# Fitting an antibody to an IrrE N-terminal-like domain

How do you grip a surface whose chemistry changes from one residue to the next? Our site, on an IrrE N-terminal-like domain-containing protein from Planctomycetota, spreads across helices, strands and loops. It mixes acids with arginines and histidines with exposed backbone, so a side chain that suits one spot may be out of place next door.

Here is the target: MTTSTSDEFATYLHPFRQLPNLQKRVLFVLKALPPDVQQDFLGDHRFRVELDNYEPGKGWTLFMPTPGPDGGGSRCVVLKPKLDAASEAFAQYVIAHEFAHAFLRNGGWGEITDVEEAADALAATWGFCRPVA

And here is our starting antibody Fv: VH: DVQLQESGPSLVKPSQTLSLTCSVTGDSKTSLYASWIRKFPGNRLEYMGYVSSSGNTYYNPSLKSRISITRDTSKNQYYLDLNSVTTEDTATYYCANKTLSYWGQGTLVTVSA VL: DIVLTQSPATLSVTPGNSVSLSCRASQSVKDYLHWYQQKSHESPRLLIKYADERESGIPSRFSGSGSGTDFTLSINSVETEDFGMYFCQQSRNVPYTFGGGTKLEIK

The predicted pose of the binder on its target:
Amino acid sequence: MTTSTSDEFATYLHPFRQLPNLQKRVLFVLKALPPDVQQDFLGDHRFRVELDNYEPGKGWTLFMPTPGPDGGGSRCVVLKPKLDAASEAFAQYVIAHEFAHAFLRNGGWGEITDVEEAADALAATWGFCRPVA
Amino acid sequence: DVQLQESGPSLVKPSQTLSLTCSVTGDSKTSLYASWIRKFPGNRLEYMGYVSSSGNTYYNPSLKSRISITRDTSKNQYYLDLNSVTTEDTATYYCANKTLSYWGQGTLVTVSA
Amino acid sequence: DIVLTQSPATLSVTPGNSVSLSCRASQSVKDYLHWYQQKSHESPRLLIKYADERESGIPSRFSGSGSGTDFTLSINSVETEDFGMYFCQQSRNVPYTFGGGTKLEIK
């Protein structure tokens, strides 16, 4: 494979261009994913990484409707801007956890909580464990 | 840099299958997500679909019963097949990368009896 | 499908003058709006990505602005090599769609 994976990921990084810590951490996690996970995301238009804070509060991520008219995008990951100020380890864990949900195709909006342990386990196999508090 | 080049017949008869090849060369030549786009007479551009290096596809719903996009990663080639063509399929056909930042030179395909 | 409406259809300009080309989307595309130039017998050339980011190698006389539904491509001090077709393209939703184009011609 001679194409730089960071070039292929540019569309996923664009939303974070004004948040350099978060952008760097999103890229780091994308590059750390196994090749088959990277290709799954790159080949699926439903996978998107978005920056939004339409529901301010204590959570670090948001559940977002698909951007397409047919609603086919349960693989969208929405990160809140406040994650830019989080520690590197925590931010990367949160990002990897959400990418694990997107990879597992968790069955849409209402089933995210059913697969939280699976997402943590998968993210851990990728090298991103929940930081010890 | 990546270079893309379309090839295939320039004339196809109605009801037949239009078949084109996109050949990818240059420093960044693998794992490309290849898109196909066509430009009709009168400057209307239409995004046709893509195939990823893993074989996942997307097809514009306007074409979905007629279009197939495939790949051969060992040859760095991507293929467009459009079935049951009519004169309305006369267009210049382009292949491009995922972000549509690199385009081939385009190949004019005329559908005529 | 998201419809992109470009105006004007044709724009005649004397070299050295500045112009603005408009693209309006039927629904918000945020900043996932890109501008292309296509000269006769050539493939499209990416000028501006994500509404306002110039592609590498594009002269600084080209700039983009806008977000949501209203977008503008500006060309300061048009040069003779700039004539041709200009298209906007959105990548917010599949299928990706293109505007109908603006023909820039030298007066």

Numbering runs sequentially along each chain, without an antibody scheme. All the structures and binding effects we discuss are computed, not measured.

At the outset, the heavy chain covers target L42, G43 and H45, while the light chain reaches H14, R17 and E50. We compare each design with the best one so far, the parent sequence.

## Light-chain Y50T

In predicted binding, light-chain Y50T is a step backward from the parent sequence. The tyrosine in CDR-L2 lies against target H14 and hydrogen-bonds to T11. With threonine, we get no reliable model of the complex. Threonine keeps a hydroxyl, but probably lacks the reach and broad face to serve these helical residues.

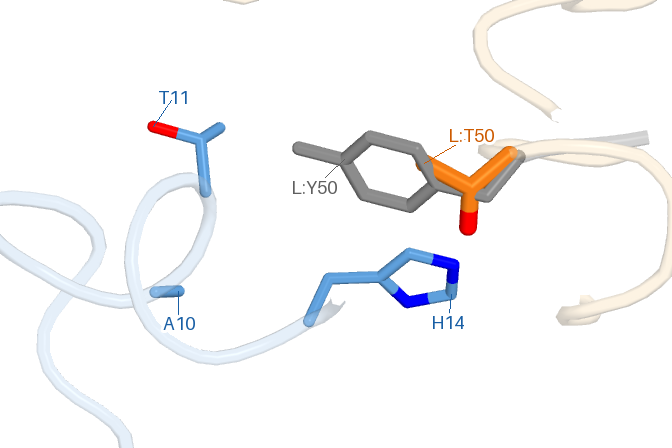
Light-chain Y50T near target T11 and H14, with the old side chain gray, the new one orange and target residues blue. Dashes in these pictures mark polar contacts in a single prediction; the text goes by what most predictions agree on, which may be fewer bonds.

## Heavy-chain K29I

Set heavy-chain K29I against the parent sequence, and predicted binding is stronger. Neither residue makes a lasting contact with the target, so the interface offers no explanation. Perhaps a hydrophobic side chain helps settle CDR-H1. We carry I29 forward.

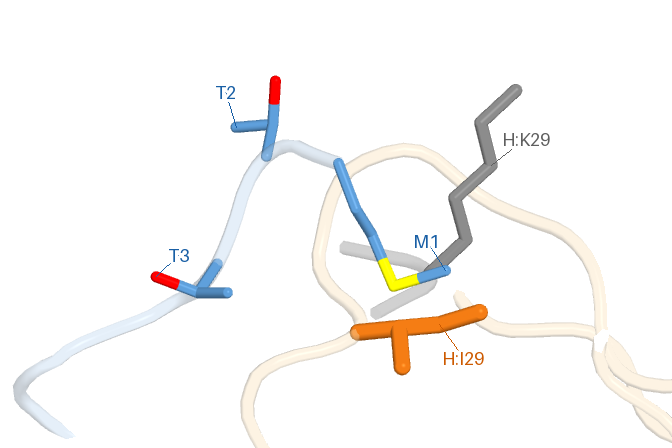
Heavy-chain K29I with target M1, T2 and T3.

## Heavy-chain T30Y

Under heavy-chain T30Y, the predicted affinity falls sharply. The threonine only grazes target T3 and Q39, and the tyrosine version cannot be placed with confidence. Those faint contacts hardly explain so large a loss. We keep T30.

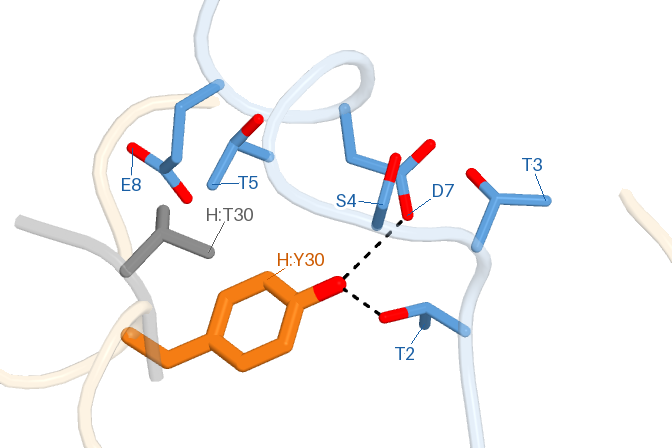
Heavy-chain T30Y near target T3, S4 and E8.

## Heavy-chain L32T/Y33R

Our calculations indicate that heavy-chain L32T/Y33R favors complex formation. In CDR-H1, T32 brushes target E8, where leucine had no stable contact. Y33 rested on target G43, and R33 extends that contact to H45. Arginine's long chain and flat tip plausibly suit this stretch.

Notice that the light chain responds too: its S91 gains a backbone hydrogen bond with target R48, while its Y50 loses the bond to T11. We cannot divide the credit between the replacements, and both join the parent sequence.

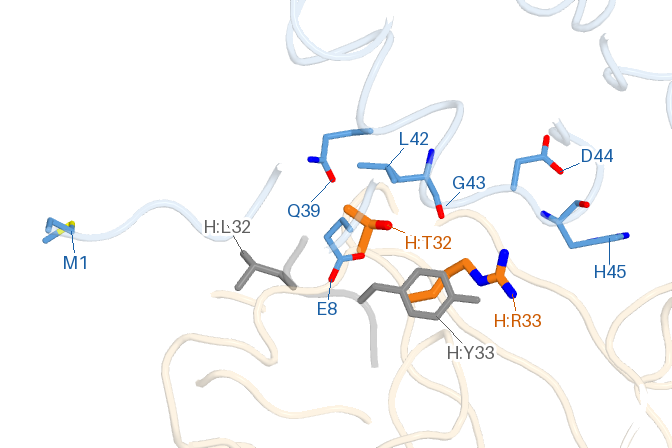
Heavy-chain L32T/Y33R with target E8, L42, G43 and H45.

## Heavy-chain Y58L

For modelled binding, heavy-chain Y58L is a long step backward. This CDR-H2 tyrosine leans on target H45, and leucine yields no dependable pose. Hydrophobicity alone seems insufficient; the histidine may prefer a flat aromatic partner.

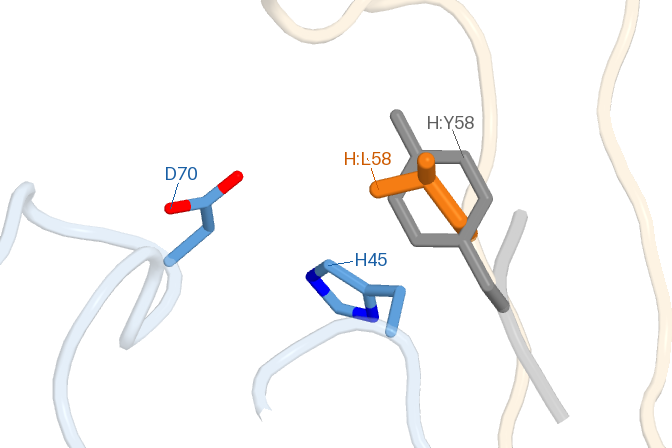
Heavy-chain Y58L beside target H45 and D70.

## Heavy-chain T30I

Compared with the parent sequence, heavy-chain T30I is predicted to bind more weakly. By now T30 has no persistent target contact. Isoleucine just reaches target E8, and light-chain E53 gains a salt bridge to target R17. These additions do not explain the decline, but they remind us that more contacts need not mean a better design.

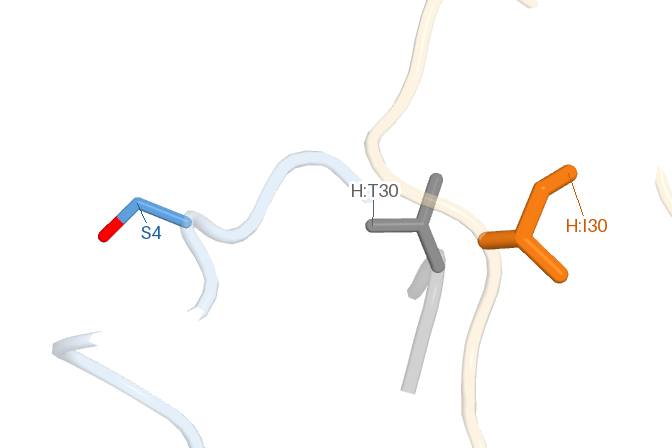
Heavy-chain T30I with target S4.

## Heavy-chain R33Y with light-chain Y32W

With heavy-chain R33Y and light-chain Y32W together, computed affinity moves downward. Restoring the heavy-chain tyrosine keeps target G43 but gives up H45. In CDR-L1, Y32 lies against target R48 and E50 and hydrogen-bonds to E50. Tryptophan, larger and without that hydroxyl, sits against T11, H14 and P15 instead.

Light-chain K30 picks up a salt bridge to target D52, yet either lost interaction could outweigh it. We adopt neither replacement.

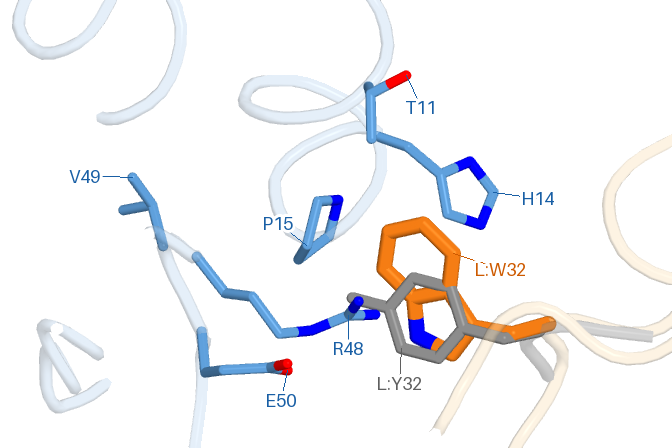
Light-chain Y32W among target T11, H14, P15, R48 and E50.

## Heavy-chain T32M with light-chain E53S

The calculations say that heavy-chain T32M with light-chain E53S strongly disfavors complex formation. In the parent sequence, T32 skims target E8 and E53 hydrogen-bonds to target H14. Afterward, no trustworthy pose emerges. Methionine may be awkward here, or serine too short to stand in for glutamate; the pair does not tell us which.

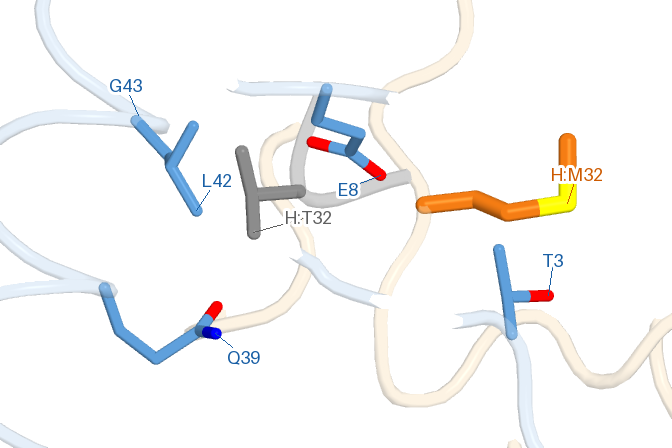
Heavy-chain T32M near target E8, Q39 and L42.

## Heavy-chain R33K

As predicted, binding with heavy-chain R33K is a major setback from the parent sequence. Arginine spans target G43 and H45, whereas lysine leaves the binding geometry uncertain. So positive charge is apparently not enough. Arginine and tyrosine both support a pose, which suggests that their shared feature, a flat group, matters here.

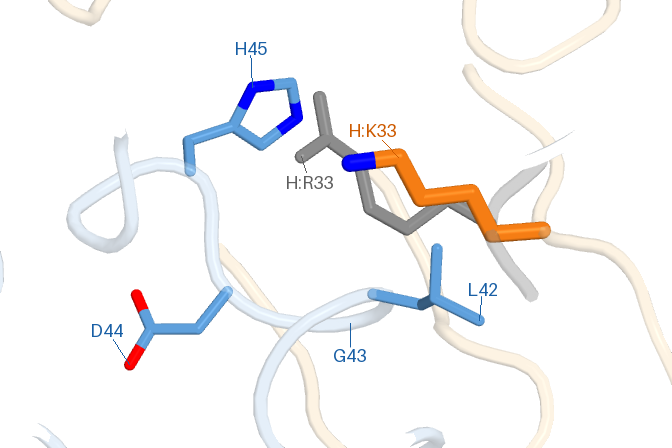
Heavy-chain R33K alongside target G43, D44 and H45.

## Heavy-chain T32I/S52M

Heavy-chain T32I/S52M versus the parent sequence: much weaker, by prediction. T32 lightly touches target E8, and S52 in CDR-H2 nestles against target G43. The new design finds no convincing placement. Glycine lets a partner come very close, so methionine could crowd it, although isoleucine may be responsible as well.

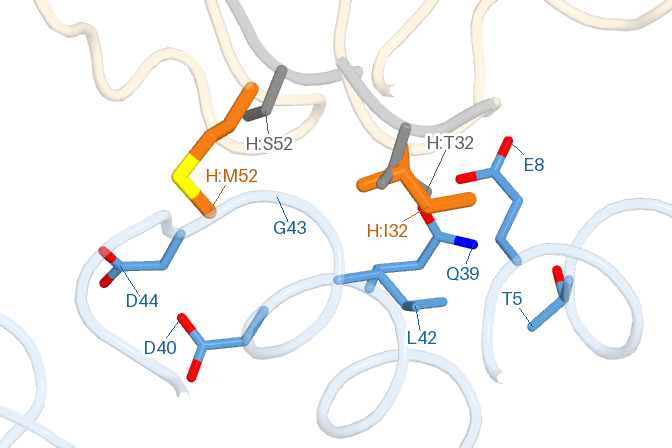
Heavy-chain T32I/S52M with target E8, Q39 and G43.

## Heavy-chain Y50H

Under heavy-chain Y50H, expected affinity drops steeply. Look at what this CDR-H2 tyrosine does: it hydrogen-bonds to the backbone of target G43 and H45, bonds to the H45 side chain, and rests against that residue. Histidine gives no credible complex. It is aromatic and polar, but probably too short to do the same job.

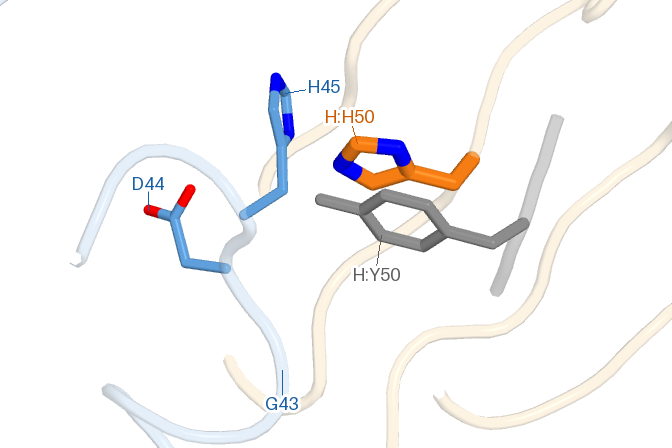
Heavy-chain Y50H facing target G43, D44 and H45.

## Heavy-chain Y50V

Our models indicate that heavy-chain Y50V heavily disfavors complex formation. Again we have no reliable pose, and valine offers neither a ring nor a hydroxyl for target G43 and H45. Taken with histidine, this suggests a need for tyrosine's hydrogen-bonding group at tyrosine's full reach.

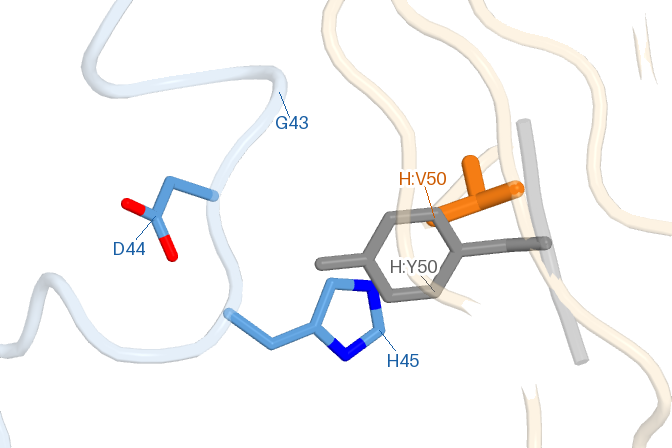
Heavy-chain Y50V facing target G43, D44 and H45.

## Heavy-chain K98R

In terms of predicted binding, heavy-chain K98R improves on the parent sequence. The CDR-H3 lysine hydrogen-bonds to target Y12 and the backbone of L42. Arginine trades these for a salt bridge to E8, hydrogen bonds to the E8 backbone and T11, and contact with L42.

The charge is unchanged, so the likely advantage is geometry: a guanidinium can donate hydrogen bonds in several directions along this helix. We carry R98 forward.

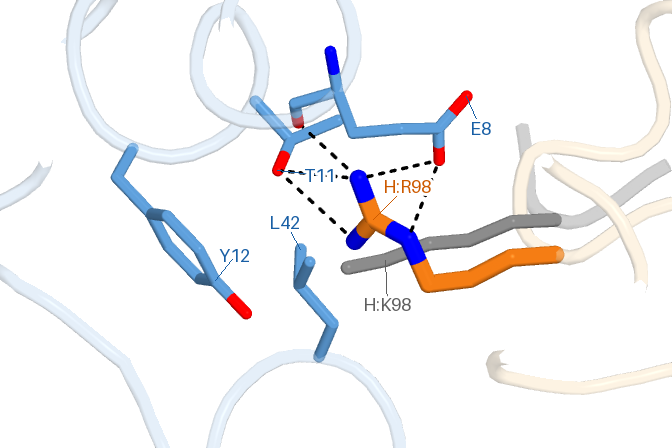
Heavy-chain K98R with target E8, T11, Y12 and L42.

## Heavy-chain Y102R with light-chain Y96I

Next to the parent sequence, heavy-chain Y102R with light-chain Y96I computes as weaker. Heavy-chain position 102 stays clear of the target either way, while light-chain position 96 loses a glancing contact with target H45. That explains little. Either tyrosine might help support the loops, and we keep both.

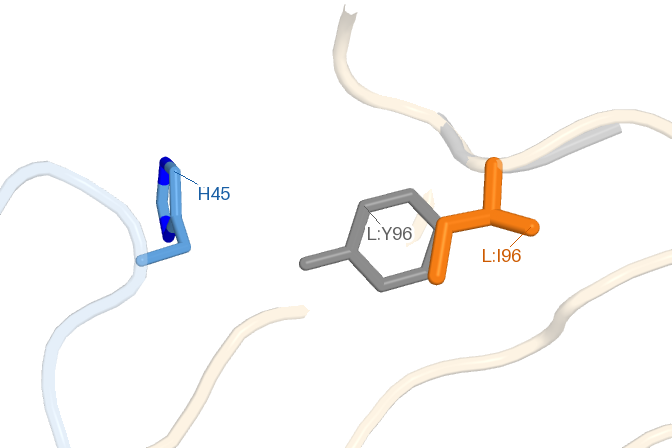
Light-chain Y96I near target H45.

## Heavy-chain T30Y

Under heavy-chain T30Y, the predicted affinity now stays about where it is. Neither residue holds a contact with the target, and we retain threonine. Recall that this same replacement was very costly earlier. Its effect seems to depend on the surrounding sequence, which has since acquired heavy-chain T32, R33 and R98.

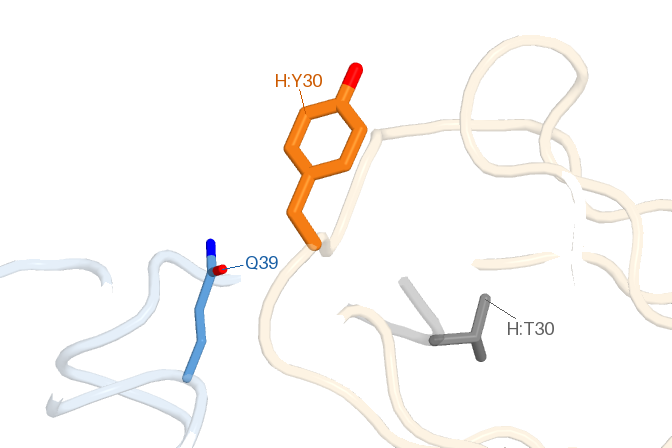
Heavy-chain T30Y with target Q39, the old binder laid onto the new pose.

## The resulting antibody

Our best design carries heavy-chain K29I/L32T/Y33R/K98R and an unchanged light chain. It is predicted to bind far better than the starting antibody, with moderate confidence in the modelled interface.

Here is its sequence: VH: DVQLQESGPSLVKPSQTLSLTCSVTGDSITSTRASWIRKFPGNRLEYMGYVSSSGNTYYNPSLKSRISITRDTSKNQYYLDLNSVTTEDTATYYCANRTLSYWGQGTLVTVSA VL: DIVLTQSPATLSVTPGNSVSLSCRASQSVKDYLHWYQQKSHESPRLLIKYADERESGIPSRFSGSGSGTDFTLSINSVETEDFGMYFCQQSRNVPYTFGGGTKLEIK

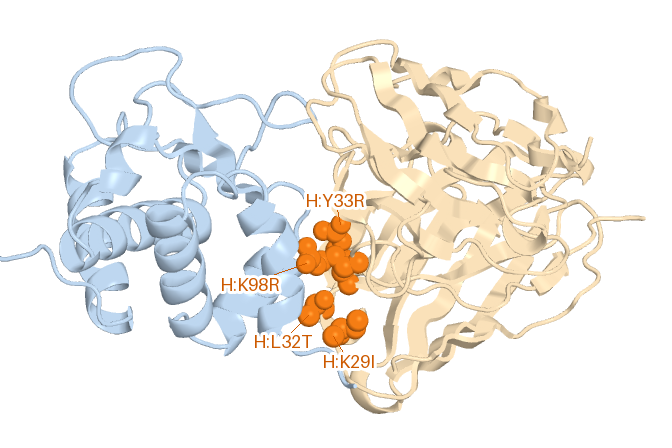
The whole final complex, with the target pale blue, the binder pale orange and side chains that differ from the start as orange spheres.

## What this target asks of a binder

Around target G43 and H45, the predictions favor flat side chains: heavy-chain Y50 for hydrogen bonding, with Y58 and R33 lying against the surface. At target E8 and T11, they favor arginine at heavy-chain 98. Away from the interface, they prefer isoleucine to lysine at heavy-chain 29.

On the light chain, they favor the Y50 ring against target H14. The final model also pairs light-chain K30 and Y32 with target E50, and light-chain D31, D52 and E53 with target R17, though none of these is tested alone. Light-chain R92 remains near the like charge of target R48, an untested liability.

The predictions discourage shrinking the interface tyrosines, putting lysine at heavy-chain 33 and, less certainly, enlarging heavy-chain T32 or S52. Above all, they favor matching shape and reach, because keeping the charge or the hydrophobicity is often not enough.